# Nanobody substitutions against an L7Ae-like protein

The target was a 50S ribosomal protein L7Ae-like protein from Eubacteriaceae, possibly a single domain of it.

Target sequence: MPNGSLMKIDVETFKSSPKVIGLNQTMKKMRKDEIRFVVLAEDCDAHIAETVKEACKTHQVHCIVAGTKAEIGKACEIDRPAAVIGFLDE

Starting nanobody: QVQLQESGGGLVQAGGSLRLSCATSTHSVSNYNMAWFRQAPGKEREFVAVLPRNTSITDYANSVKNRFTISRDNAKNTVYLQMNSLKPEDTAVYYCAANRAAKFNVDNLGQFNWGQGTQVTVSS

A model of the two together, with the target as the first chain:
Amino acid sequence: MPNGSLMKIDVETFKSSPKVIGLNQTMKKMRKDEIRFVVLAEDCDAHIAETVKEACKTHQVHCIVAGTKAEIGKACEIDRPAAVIGFLDE
Amino acid sequence: QVQLQESGGGLVQAGGSLRLSCATSTHSVSNYNMAWFRQAPGKEREFVAVLPRNTSITDYANSVKNRFTISRDNAKNTVYLQMNSLKPEDTAVYYCAANRAAKFNVDNLGQFNWGQGTQVTVSS
């Protein structure tokens, strides 16, 4: 069995929860104080990961590193990998 | 306002396992950010694990990754910490913590409501 449970990704959460996908939208919402927490892919490009982690520290938002870009894209039901997910304040 | 009561602590030899339980006073435990923290003698309370509200996504302190698992049983209104491969360095009082904050920050201890703690002692 693939290590899907070790991804710490709940497909139903990613499918059904309010969120934005991608660095730019996540940063935009974070600056507006609308982000609950961030999920960052394990295989995210280093520059993107640094940018996100610094933003999360600045805005006091928890950042969770979990899953690959491919796994996250699939969980979000889009036809491409995704490195950054910003879960929204309901 | 949610009330939290930890149990399951005790004495265990290094390499052993324990499961901690956190009974909650709510029927809606999934609506809380649930976390475990620990405090060893002479140290500040430190983050162990978190389960953000309305998700099954989990996160862990680096020192416990792949050894500890946080989980929630909504029917029992209870949160667990499964601790495997225990080390003497894991010796601490373990606290269950909860809040409803929209933007949560595990470093802001004042956001959380706290249980009374349960002692875990790992002998070498």

The site spanned strand residues R36, F37, I64 and F87, helix residues T13, F14 and H59, and loop residues including D10, D33, Q60 to H62 and D89. The nanobody, numbered sequentially, met it with CDR2 and CDR3.

All structures and outcomes here were computed, and none was measured. Each variant was built on the baseline, the best design up to that point. Substitutions always refer to the nanobody.

## 1. T55R

The T55R change seemed to hurt predicted binding badly. In CDR2, T55 had rested against the target's T13 and F37, whereas the arginine variant could not be placed reliably. A long, charged side chain probably suited this partly aromatic surface poorly.

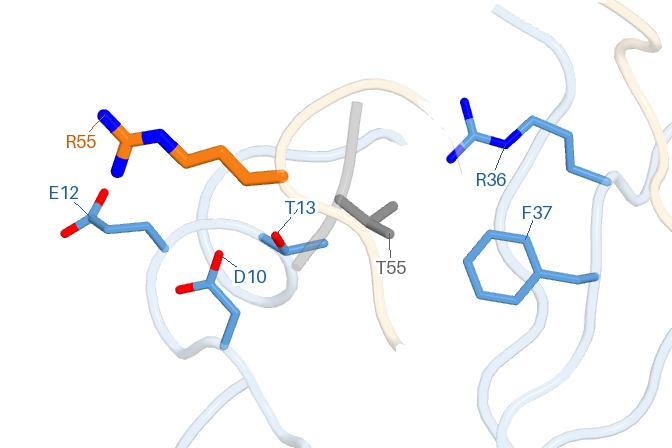
T55R overlaid on the baseline pose near target T13 and F37, with the old side chain gray, the new one orange and target residues blue. In every panel, a dashed line is a polar contact in that particular model; the text follows the consensus of the predictions, so the two can differ.

## 2. I57T

The binder with I57T was predicted to fall far short of the baseline. I57, in CDR2, had nestled among the target's T13, F14, F37, I64 and F87. Threonine, smaller and polar, gave no dependable pose, suggesting that this largely hydrophobic patch needed nonpolar bulk.

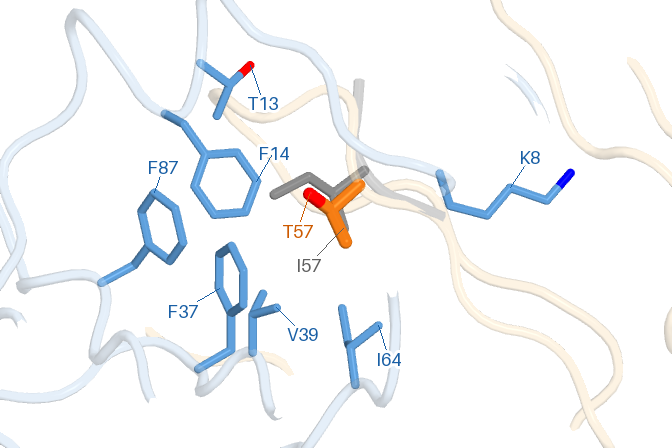
I57T overlaid on the baseline pose near target F14, F37, I64 and F87.

## 3. K103Q

Introducing K103Q left the modelled grip about the same. The CDR3 lysine had formed a salt bridge with the target's D33. Glutamine merely lay against D33, but kept the packing on target V61 and the hydrogen bond to the H59 backbone. The charge appeared dispensable.

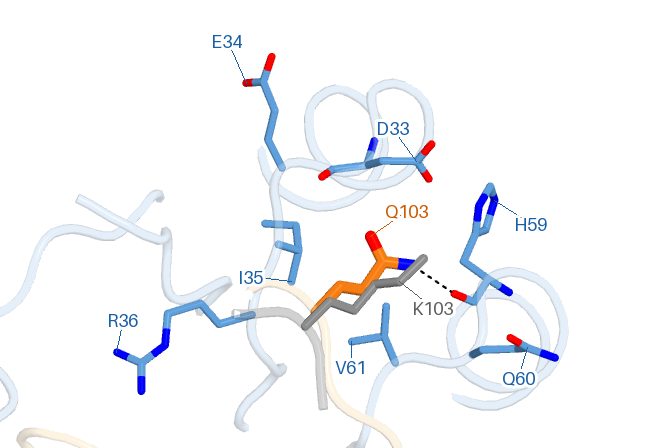
K103Q near target D33, H59 and V61.

## 4. D59N

D59N was predicted to be strongly destabilizing for binding. D59, in CDR2, had hydrogen-bonded to the target's H62 and touched I64; with asparagine, the binding geometry was uncertain. Because the two side chains are similar in size, the carboxylate's charge or hydrogen-bond acceptance probably mattered.

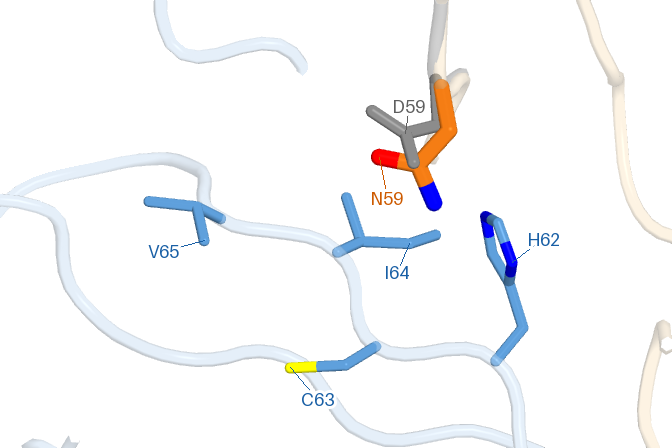
D59N overlaid on the baseline pose near target H62 and I64.

## 5. A102T

Once A102T was made, the computed interaction stayed much as before. The CDR3 alanine had touched the target's D89, and threonine added a hydrogen bond to it. Such a bond may gain little when it only replaces bonds to water.

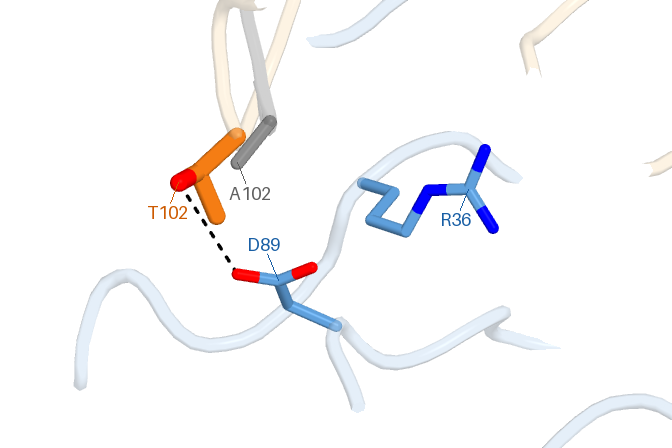
A102T near target R36 and D89.

## 6. T58P

The T58P change greatly harmed predicted binding. T58 had only grazed the target's K8 and I64, yet the variant lacked a trustworthy pose. Proline restricts the backbone and removes its amide hydrogen, so it may have distorted CDR2 between the nanobody's I57 and D59.

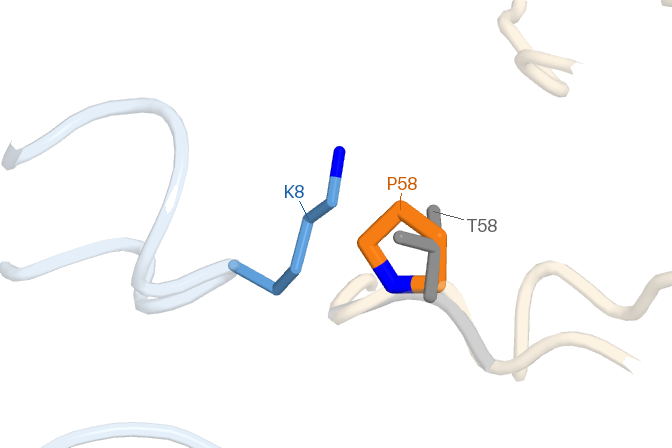
T58P overlaid on the baseline pose near target K8.

## 7. A102D

A102D seemed to weaken binding in the prediction. Alanine had sat against the target's D89, while aspartate left the complex poorly defined. Since threonine had been tolerated, repulsion between carboxylates was a likelier cause than size.

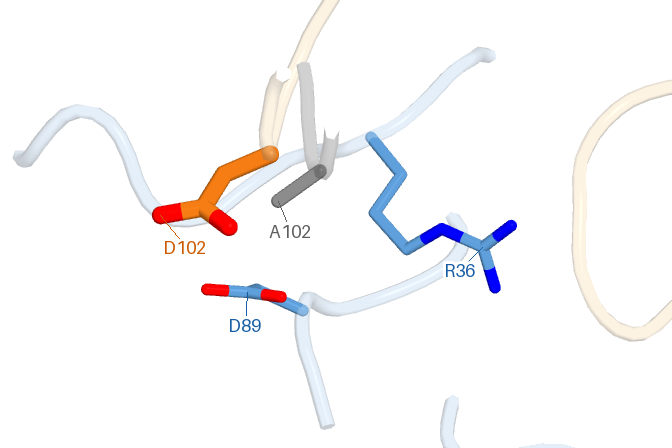
A102D near target R36 and D89.

## 8. A102G

The binder with A102G was predicted to outbind the baseline, and replaced it. Glycine gave up alanine's packing on target D89 and only brushed D89 and R36. The contacts did not explain the gain, although added backbone freedom may have helped CDR3 settle.

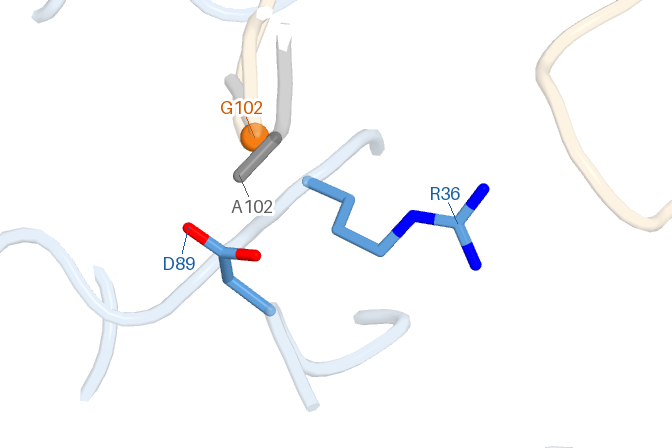
A102G near target R36 and D89.

## 9. I57H

Placing I57H on the new baseline sharply loosened its modelled grip. Isoleucine now contacted the target's I9, F14, F37 and F87, but histidine yielded no reliable arrangement. Like threonine, it brought polar atoms to an oily patch, probably with the wrong shape as well.

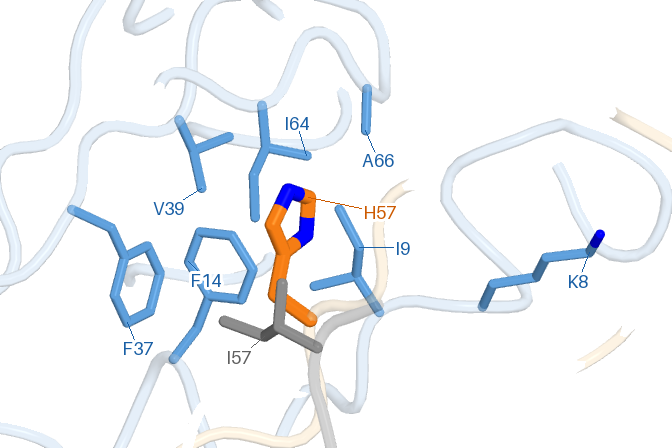
I57H overlaid on the baseline pose near target I9, F14 and F37.

## 10. T55K and K103D

Together, T55K and K103D were predicted to destabilize binding severely. T55 had packed against target T13 and F37; K103 had paired with target D33 and contacted R36, H59 and V61. No convincing pose emerged. Lysine might have fitted as poorly as arginine, or aspartate might have repelled D33, but their effects could not be separated.

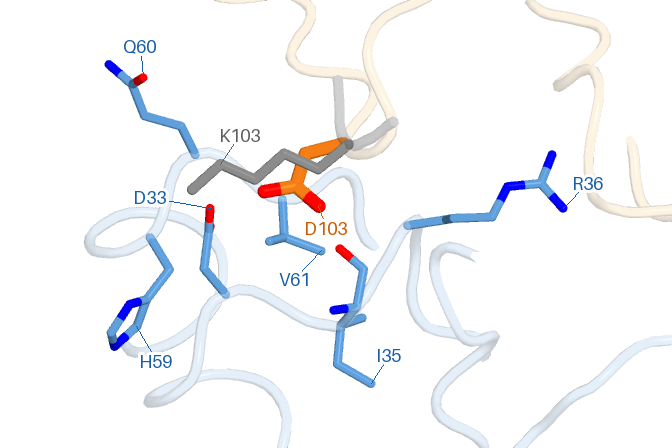
K103D overlaid on the baseline pose near target D33, R36 and V61.

## 11. F104M

With F104M in place, the computed interaction strengthened, and this variant became the baseline. The CDR3 methionine kept phenylalanine's packing on target F37 and H62 and its backbone-to-backbone hydrogen bond with H62. It added another with target R36, while the nanobody's K103 stopped packing on R36. A flexible hydrophobic side chain may have let the backbones pair more closely.

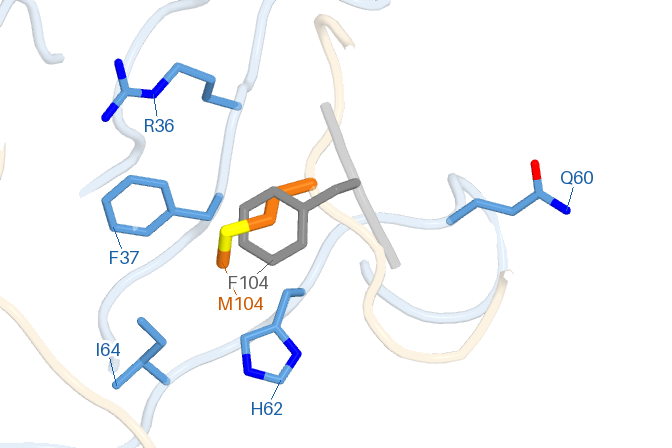
F104M near target R36, F37 and H62.

## 12. D59R

The D59R change was very damaging to predicted binding. Aspartate had hydrogen-bonded to target H62 and lain against I64, whereas the arginine variant had no credible placement. Both replacements at this position removed the carboxylate, reinforcing the inference that H62 favored an acidic partner.

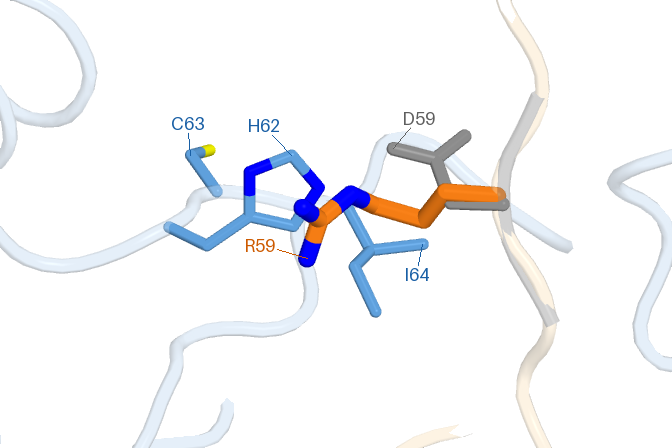
D59R overlaid on the baseline pose near target H62 and I64.

## 13. N105G

N105G appeared to cost a great deal of predicted affinity. The CDR3 asparagine had packed against target Q60, which glycine scarcely reached. Lost packing, a floppier backbone beside the nanobody's M104, or both could have been responsible.

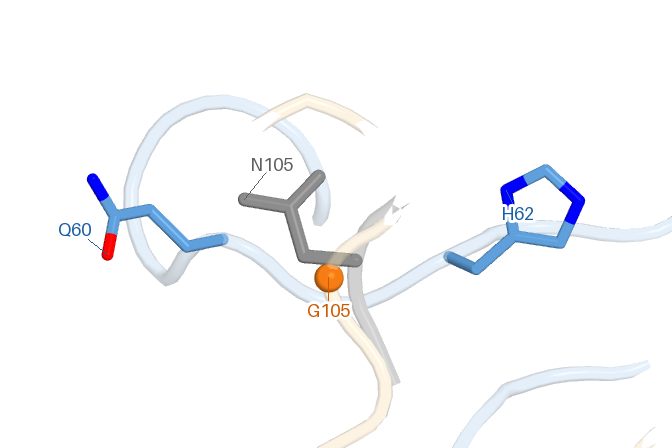
N105G near target Q60 and H62.

## 14. V50A

The binder with V50A was predicted to underperform the baseline by a wide margin. Both valine and alanine at this CDR2 position only skimmed target H62. Elsewhere, however, the nanobody's R53 lost its packing on target R36, and M104 its packing on target F37. Valine probably supported both loops.

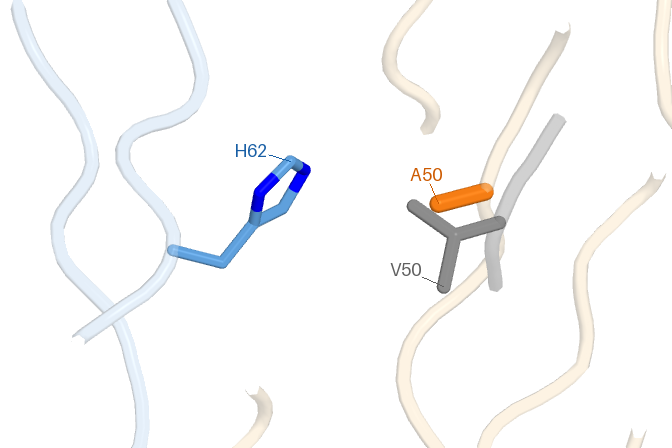
V50A near target H62.

## 15. K103Q

Grafting K103Q onto the baseline, which now carried A102G and F104M, left the modelled grip essentially unchanged. Glutamine again traded the salt bridge with target D33 for packing, while retaining the V61 contact and the H59 backbone hydrogen bond. Lysine stayed in the baseline.

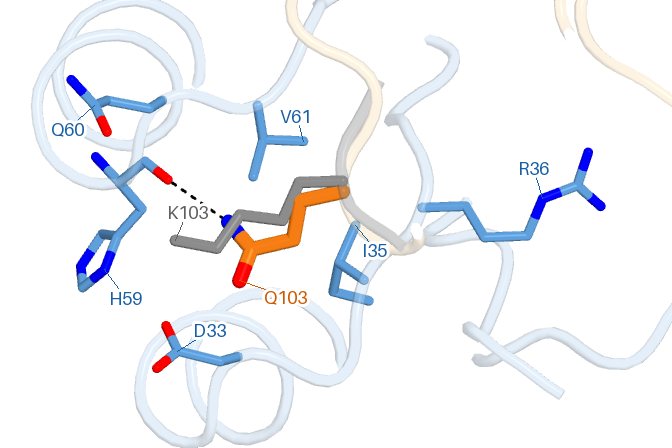
K103Q near target D33, H59 and V61.

## 16. R100S and F112W

R100S and F112W together were predicted to stabilize binding, and both were kept. Neither CDR3 position touched the target consistently, before or after, so contacts offered no explanation. An effect on loop shape was possible, but neither substitution could be credited alone.

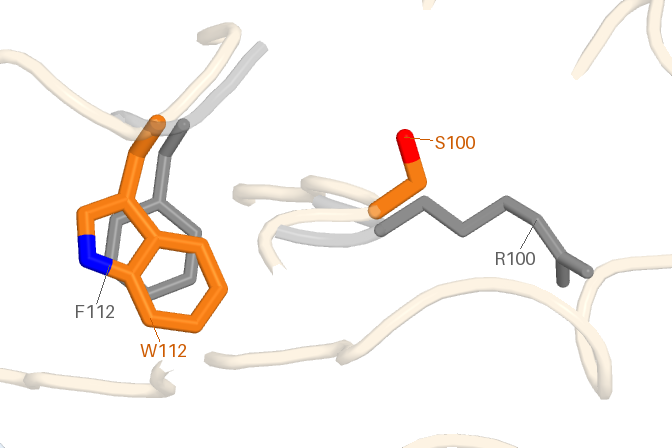
R100S and F112W, with no target residue close enough to be drawn.

## The resulting design

The best design carried R100S, A102G, F104M and F112W, all in CDR3. It was predicted to bind far better than the starting nanobody, with a confidently modelled interface. Its R53 also formed a salt bridge with target D89, absent at the start.

Final sequence: QVQLQESGGGLVQAGGSLRLSCATSTHSVSNYNMAWFRQAPGKEREFVAVLPRNTSITDYANSVKNRFTISRDNAKNTVYLQMNSLKPEDTAVYYCAANSAGKMNVDNLGQWNWGQGTQVTVSS

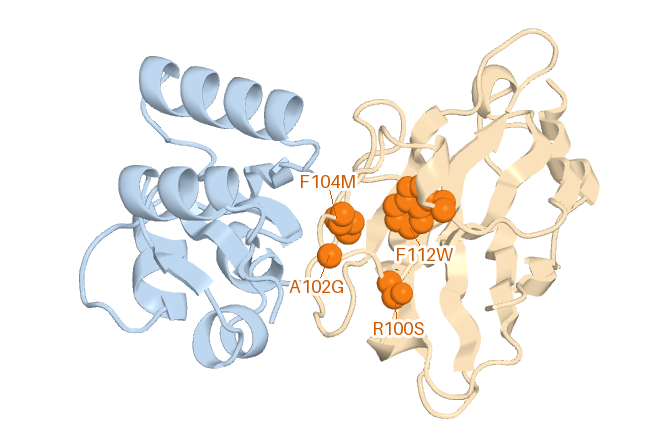
The final complex, with the target pale blue, the nanobody pale orange and the substituted side chains as orange spheres.

## What the target wants from a binder

In CDR2, the predictions favored hydrophobic I57 against the target's F14, F37, I64 and F87, compact T55 beside target T13 and F37, and acidic D59 facing target H62. V50 appeared to provide support from behind.

In CDR3, they favored flexible, nonpolar M104 on target F37 and H62, with its backbone bonded to R36 and H62, and N105 against target Q60. Position 102 did best as glycine. Position 103 accepted lysine or glutamine, both long enough to hydrogen-bond to the target's H59 backbone. S100 and W112 were favored as a pair.

The predictions argued against arginine at 55, polar residues at 57, proline at 58, losing the carboxylate at 59, aspartate at 102, and trimming V50 or N105.